Side-chain replacements in a nanobody against an IS110 family transposase

The target was an IS110 family transposase from Staphylococcus, possibly a single domain of it.

Target sequence: MNYLGVDISKRSSVVAHYHNDQFQREFTIQNNKNGYNYLLKYLNDLDYLQIIFESTGIYSRGMTRFCRINQINYIEMNPLEAKFRT

Starting nanobody, numbered sequentially like the target: QVQLVESGGGLVQAGGSLRLSCAASGFAVSTASVYWYRQAPGKEREWVAAILFHSGSLRYADSVKGRFTISRDNAKNTVYLQMNSLKPEDTAVYYCNVDYQYSDGSVTDYWGQGTQVTVSA

Structure prediction before any mutation:
Amino acid sequence: MNYLGVDISKRSSVVAHYHNDQFQREFTIQNNKNGYNYLLKYLNDLDYLQIIFESTGIYSRGMTRFCRINQINYIEMNPLEAKFRT
Amino acid sequence: QVQLVESGGGLVQAGGSLRLSCAASGFAVSTASVYWYRQAPGKEREWVAAILFHSGSLRYADSVKGRFTISRDNAKNTVYLQMNSLKPEDTAVYYCNVDYQYSDGSVTDYWGQGTQVTVSA
Repeated sequence: MNYLGVDISKRSSVVAHYHNDQFQREFTIQNNKNGYNYLLKYLNDLDYLQIIFESTGIYSRGMTRFCRINQINYIEMNPLEAKFRT
Repeated sequence: QVQLVESGGGLVQAGGSLRLSCAASGFAVSTASVYWYRQAPGKEREWVAAILFHSGSLRYADSVKGRFTISRDNAKNTVYLQMNSLKPEDTAVYYCNVDYQYSDGSVTDYWGQGTQVTVSA
């Protein structure tokens, strides 16, 4: 089971990858075509993938579109849900 | 222009220690997350340790926690892996790796050539 936790900011996003609860890698992408292309390449070989991110209004729309277009399972947490999980 | 060169590998008896070095050029190690991976013969490459730029955190695979320590020397532009209490299972080629982000948002993975570590019983 592969999980990506994504911290979405205005121009960039920090991606943390875990596999079976073990840290694998953390990296930053720009919130642009090149950044999402790198992310797609990174995810290509991962099975049982889920992406998790907090809804940040207009800044999270790109990640939502990315997941829908590429048929990736995702959870978009509202700010209240993210607060209770800390 | 970005290059990573590993060194410090060798033959050591079980229970021994080695320090690996990853010398970087073309970027400052202080501005990147740097990873150590290893690959044993016939096995897939596995992650070992990381020093993360964004959080400043040190991360370790469960198999090496308490035995290995990652560190960075910014003046020498070098990342180290101190390996203590070595076991035969630690025998592998060790690689350092970085994700380098260009100004246009493209990302390229760079790998060193690797350094062999052999732990005899």

All structures and outcomes here were computed, not measured.

In the first trial, the binder bearing Y35D+A50R+D104T+G105K was predicted to engage the target far less tightly than the starting design. The model could not place it reliably. Binder Y35, in CDR1, had rested against target F23 and R25 and hydrogen-bonded to the E26 backbone. Aspartate would give up that ring contact, although any of the replacements could have been responsible.

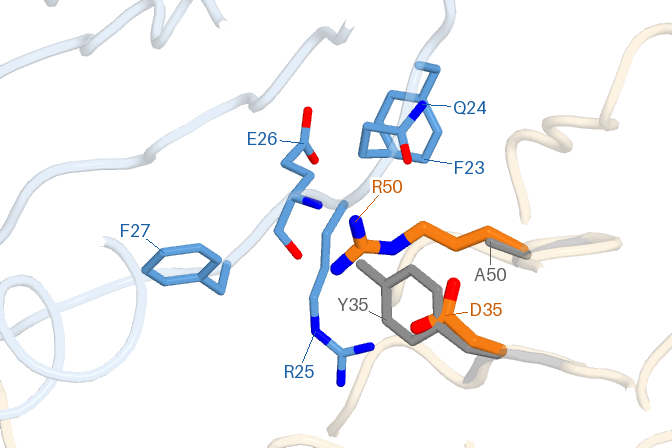
Y35D and A50R overlaid on the earlier pose near target F23, R25 and E26, with old side chains gray, new ones orange and target residues blue. Only one of the repeated predictions is pictured each time, with dashes for its possible hydrogen bonds; a bond that most other predictions lack is treated as absent in the text.

For S33Y+V98E, the computed outcome was strongly negative, with no dependable pose. Binder S33 in CDR1 had only grazed target E26, and V98 in CDR3 had grazed R25. Added bulk or added charge may have been hard to accommodate.

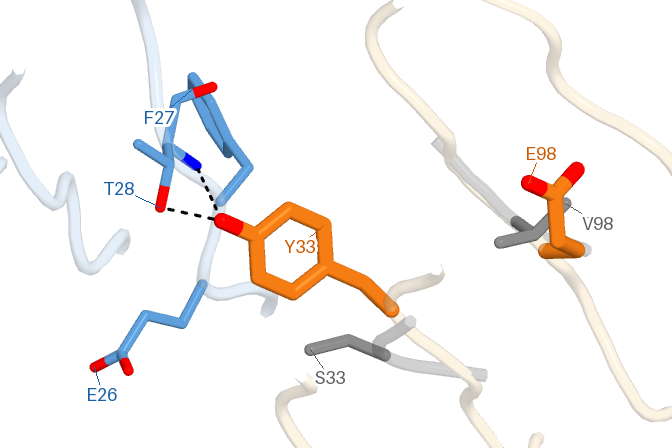
S33Y and V98E near target E26, F27 and T28.

The predicted effect of S106V+D109M, both in CDR3, was stronger binding, and this variant became the running best. Binder V106 lay against target N34, as serine had. M109 gave up aspartate's hydrogen bond to target Y38 and lightly touched R25 and Y38. More nonpolar surface may have suited this edge of the interface, but neither replacement was tested alone.

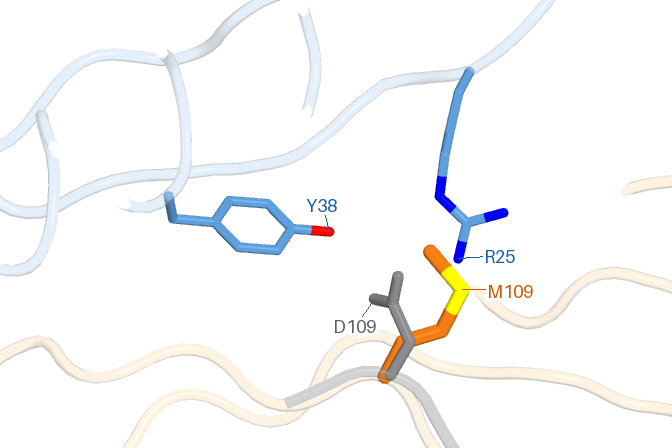
D109M beside target R25 and Y38.

Introducing N97S into CDR3 left predicted affinity about unchanged, and it was not kept. Serine preserved the hydrogen bond to target R25, suggesting that another small, neutral polar group could do the job. Elsewhere, gains with target Y18, Q22 and Q24 came alongside lost hydrogen bonds to Q22 and Q30.

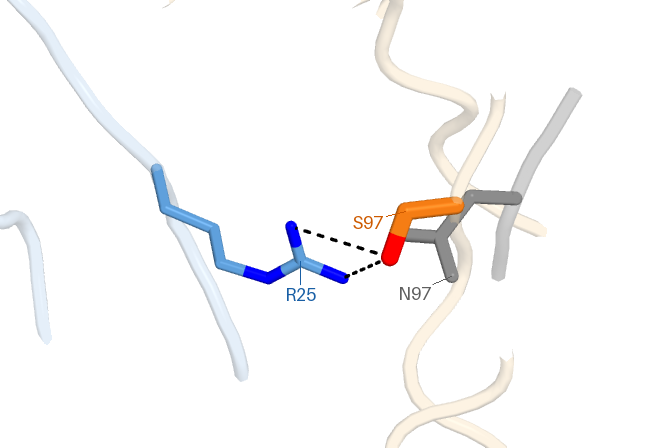
N97S beside target R25.

The binder bearing N97Y was predicted to hold the target far less tightly than the running best, and had no reliable placement. A tyrosine ring was probably too large for the space from which asparagine had hydrogen-bonded to target R25.

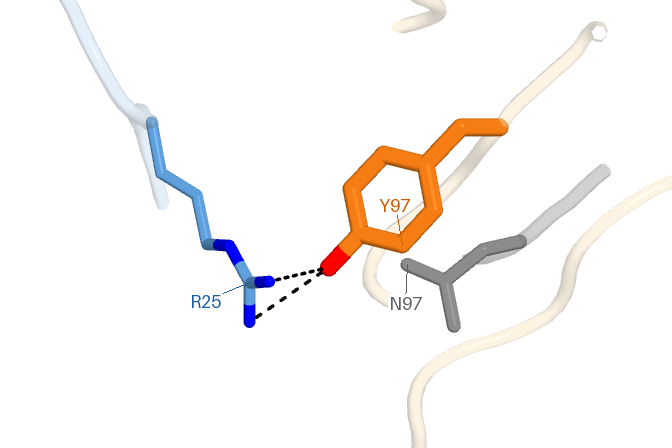
N97Y beside target R25.

With L52N+Q101E+D104M+G105H, the computed outcome was strongly negative, and the pose was uncertain. Binder L52 in CDR2 had contacted target F23 and E26. In CDR3, Q101 had hydrogen-bonded to target Q30 and the T28 backbone, and the D104 backbone to N32 and N34. Too much changed to single out a cause.

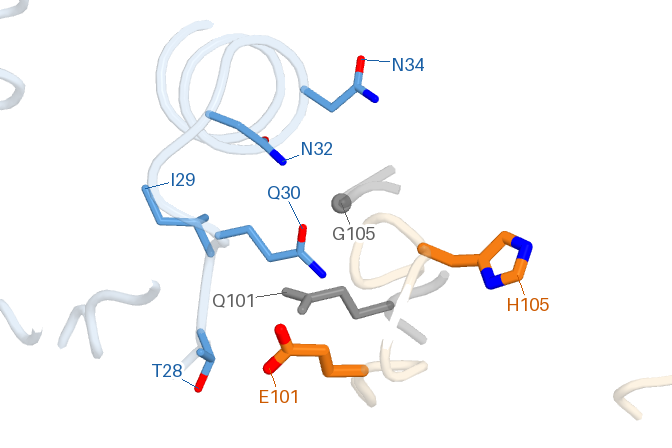
G105H and Q101E overlaid on the earlier pose near target T28, Q30, N32 and N34.

The expected effect of N97E+Q101D+G105N+M109W was much weaker binding, with no trustworthy pose. The CDR3 replacements altered hydrogen-bond partners of target R25, T28 and Q30 and enlarged the light contact with Y38. They also removed a glycine, whose flexibility may have helped the loop turn beside target N32 and N34.

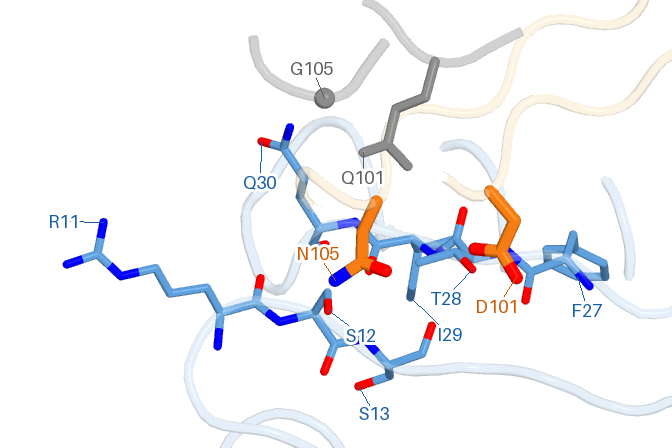
G105N and Q101D overlaid on the earlier pose near target R11, F27, T28 and Q30.

Introducing S33N+Y35H+F53V+Q101T increased predicted affinity, and all were carried forward. Binder N33 reached the backbone of target E26 with a new hydrogen bond, while H35 retained tyrosine's bond to that backbone and its contact with R25. Position 53 in CDR2 had no consistent target contact before or after, and T101 lost glutamine's bonds to T28 and Q30. Binder Y37 and R59 gained hydrogen bonds to the target Q24 backbone and Y18, respectively, and W47 settled against Q24, while bonds to Q22 and Q30 disappeared. Better pairing with the target strand around E26 may have outweighed the losses.

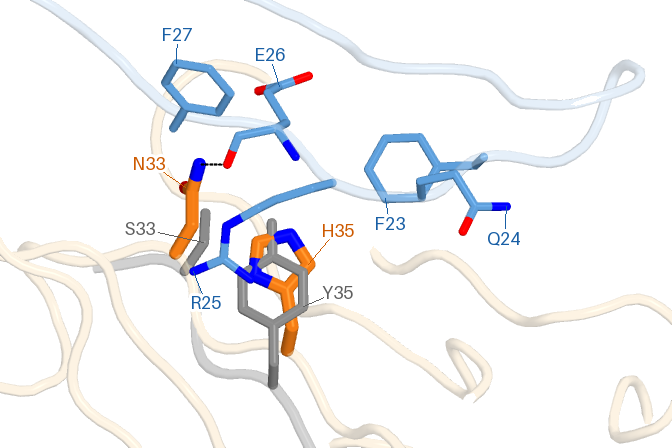
Y35H and S33N along the target strand from F23 to F27.

The binder bearing D99N was predicted to engage the target far less tightly than the running best, and could not be positioned with confidence. Binder D99 in CDR3 had formed a salt bridge with target R25, hydrogen-bonded to Y38 and nestled against F27 and Y38. Asparagine is nearly the same shape but neutral, so the negative charge appeared to be crucial.

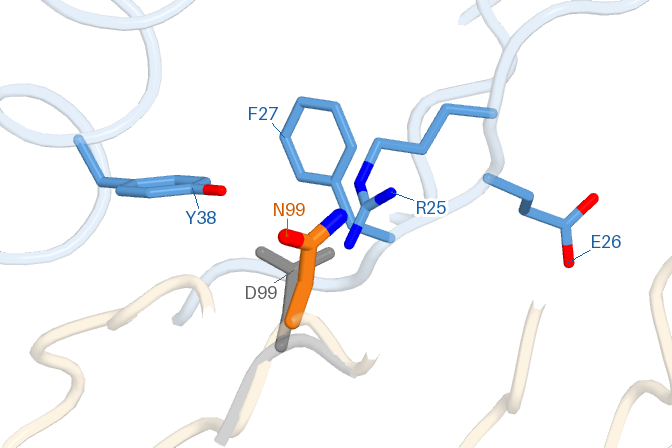
D99N overlaid on the earlier pose near target R25, F27 and Y38.

For A32V in CDR1, the computed outcome was positive for binding, making it the new running best. Neither alanine nor valine touched the target consistently, so contacts did not explain the gain. Valine might have steadied the loop carrying binder N33 and H35.

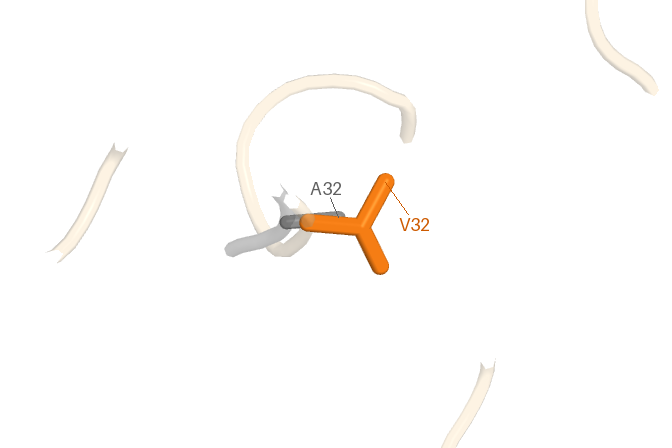
A32V, with no target residue close enough to be drawn.

The predicted effect of the reversion H35Y was weaker binding. Tyrosine kept the hydrogen bond to the target E26 backbone and the contacts with F23 and R25, but no longer lay snugly against E26. Binder Y37 and W47 also lost their hold on target Q24, and D99 its contact with F27. The smaller histidine ring seemed to let its neighbors seat better.

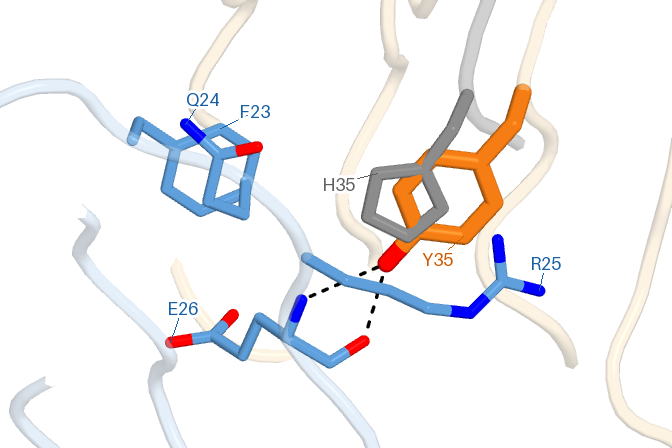
H35Y beside target F23, Q24, R25 and E26.

Introducing T101S+G105Y sharply decreased predicted affinity and left the pose unresolved. Binder T101 had only brushed target T28 and Q30, while G105 had skimmed Q30, N32, N34 and G35. A ring in place of glycine may have crowded the target or distorted the loop, though serine's share was unknown.

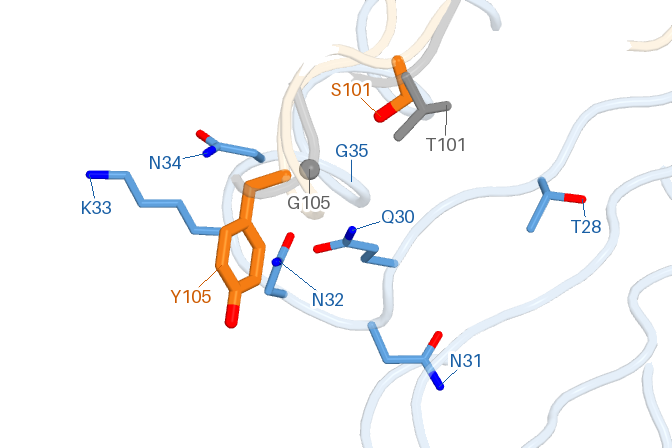
G105Y and T101S overlaid on the earlier pose near target T28, Q30, N32, N34 and G35.

The binder bearing R59L, in CDR2, was predicted to engage the target about as tightly as the running best, and was not adopted. Leucine lost the hydrogen bond to target Y18 but stayed against F23. Nonpolar contact with that ring may have mattered more than arginine's charged tip.

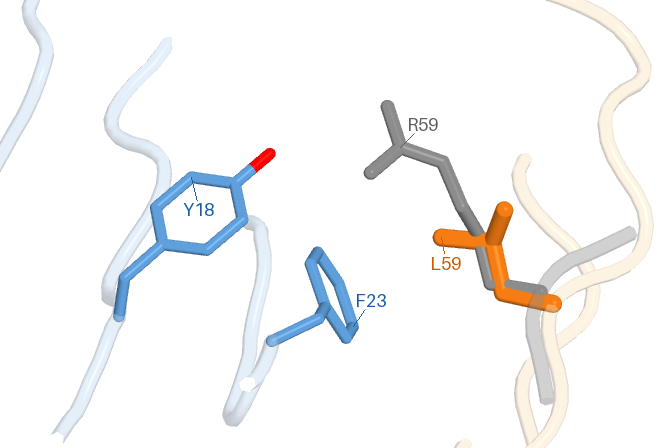
R59L beside target Y18 and F23.

For N97E alone, the computed outcome was strongly negative, even though glutamate turned the hydrogen bond with target R25 into a salt bridge. Binder D99 meanwhile lost its close packing against target Y38. A longer, charged side chain may have disturbed D99, which already paired with the same arginine.

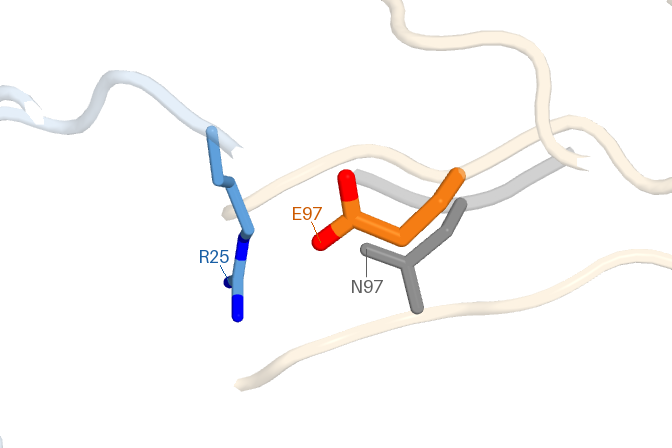
N97E beside target R25.

The expected effect of H35E was much weaker binding, and no convincing pose emerged. Histidine had covered target F23, R25 and E26 while hydrogen-bonding to the E26 backbone. Glutamate lacks a ring and would bring a negative charge close to E26, either of which could have hurt.

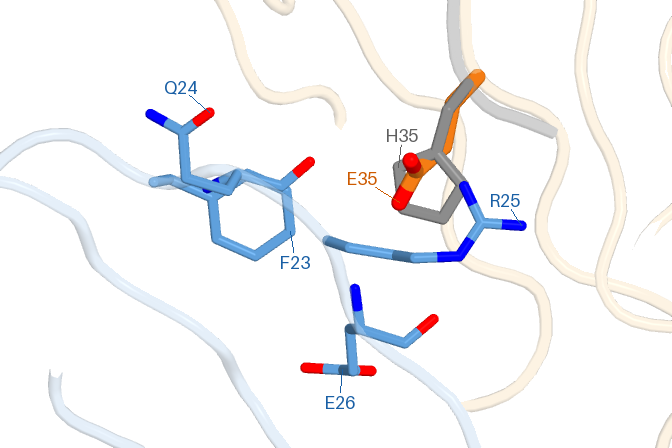
H35E overlaid on the earlier pose near target F23, Q24, R25 and E26.

Introducing D99Y greatly decreased predicted affinity, leaving no credible placement. Although target F27, Y38 and Y42 offered aromatic neighbors, tyrosine could not replace the salt bridge to R25. As with asparagine, the missing charge was a plausible cause, here perhaps compounded by bulk.

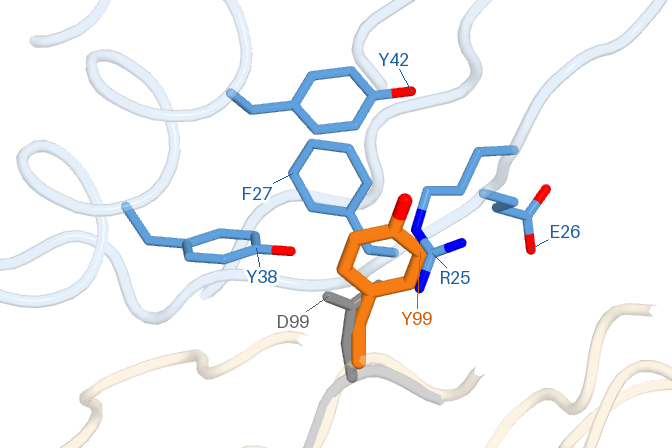
D99Y overlaid on the earlier pose near target R25, F27, Y38 and Y42.

The binder bearing the reversion N33S was predicted to hold the target far less tightly than the running best. Serine made only glancing contact with target E26 and lost the hydrogen bond to its backbone. Earlier designs had managed with serine, but in this one asparagine's longer reach appeared important.

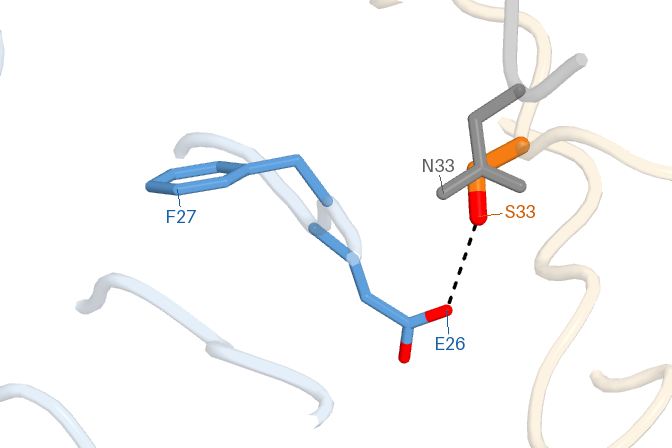
N33S beside target E26 and F27.

With H35D+D99F+G105Q+V106Q, the computed outcome was strongly negative, with no settled pose. The set removed the binder's ring beside target F23 and its salt bridge to R25, and changed the loop next to N34. Given the single replacements at 35 and 99, either position might have accounted for the loss.

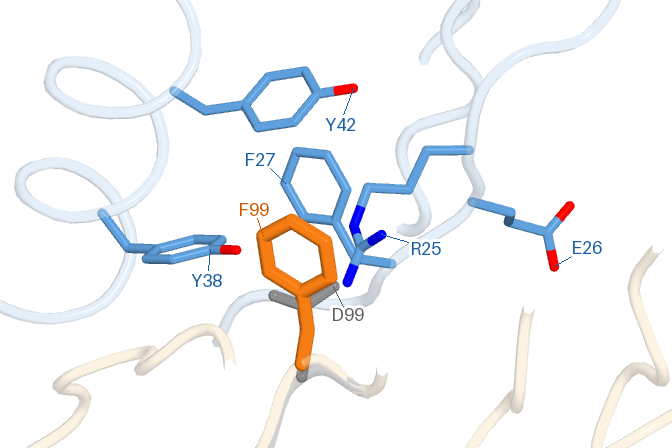
D99F overlaid on the earlier pose near target R25, F27, Y38 and Y42.

The predicted effect of A50T+L52Y, both in CDR2, was much weaker binding, and the binder shifted on the target. T50 lost alanine's faint contact with target F23, and Y52 only brushed F23 and E26, where leucine had fitted closely. Binder N33 and H35 lost their hydrogen bonds to the E26 backbone, and H54 left target V14. Extra bulk at either position may have displaced the binder.

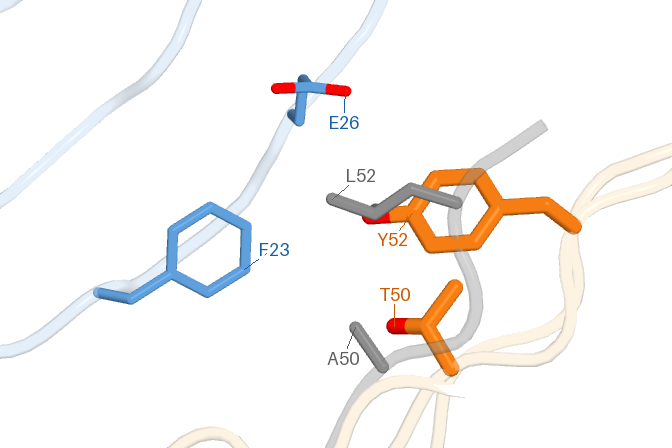
L52Y and A50T near target F23 and E26.

The best design overall carried A32V+S33N+Y35H+F53V+Q101T+S106V+D109M. It was predicted to bind far better than the starting nanobody, with moderate confidence in the modelled interface.

Final sequence: QVQLVESGGGLVQAGGSLRLSCAASGFAVSTVNVHWYRQAPGKEREWVAAILVHSGSLRYADSVKGRFTISRDNAKNTVYLQMNSLKPEDTAVYYCNVDYTYSDGVVTMYWGQGTQVTVSA

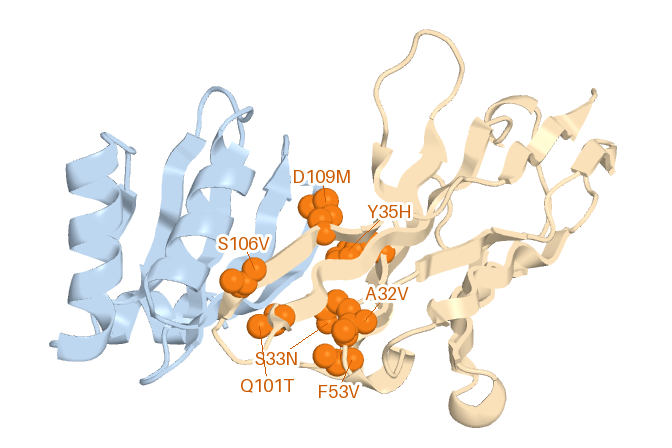
The final complex, with the target pale blue, the binder pale orange and side chains that differ from the start as orange spheres.

The predictions favored a binder built around the target strand from F23 to F27. Target R25 was best served by aspartate at binder position 99, which also bonded to Y38, supported by Y37 and a small, neutral polar residue at 97. The target E26 backbone called for hydrogen-bond partners, preferably asparagine at 33 and histidine at 35. Target F23 was covered by binder W47, L52 and either arginine or leucine at 59. Nonpolar V106, V107 and M109 lay along the target helix bearing N34, Y38 and Y42, and valine was favored at 32 without direct contact.

The predictions argued against losing the charge at binder position 99, placing an acid at 35, shortening 33 to serine, or putting a large or acidic residue at 97, even one able to form a salt bridge. Enlarging 50 and 52 together also fared poorly. So did every variant that replaced G105, though always alongside other replacements, which made keeping that glycine a precaution rather than a demonstrated need.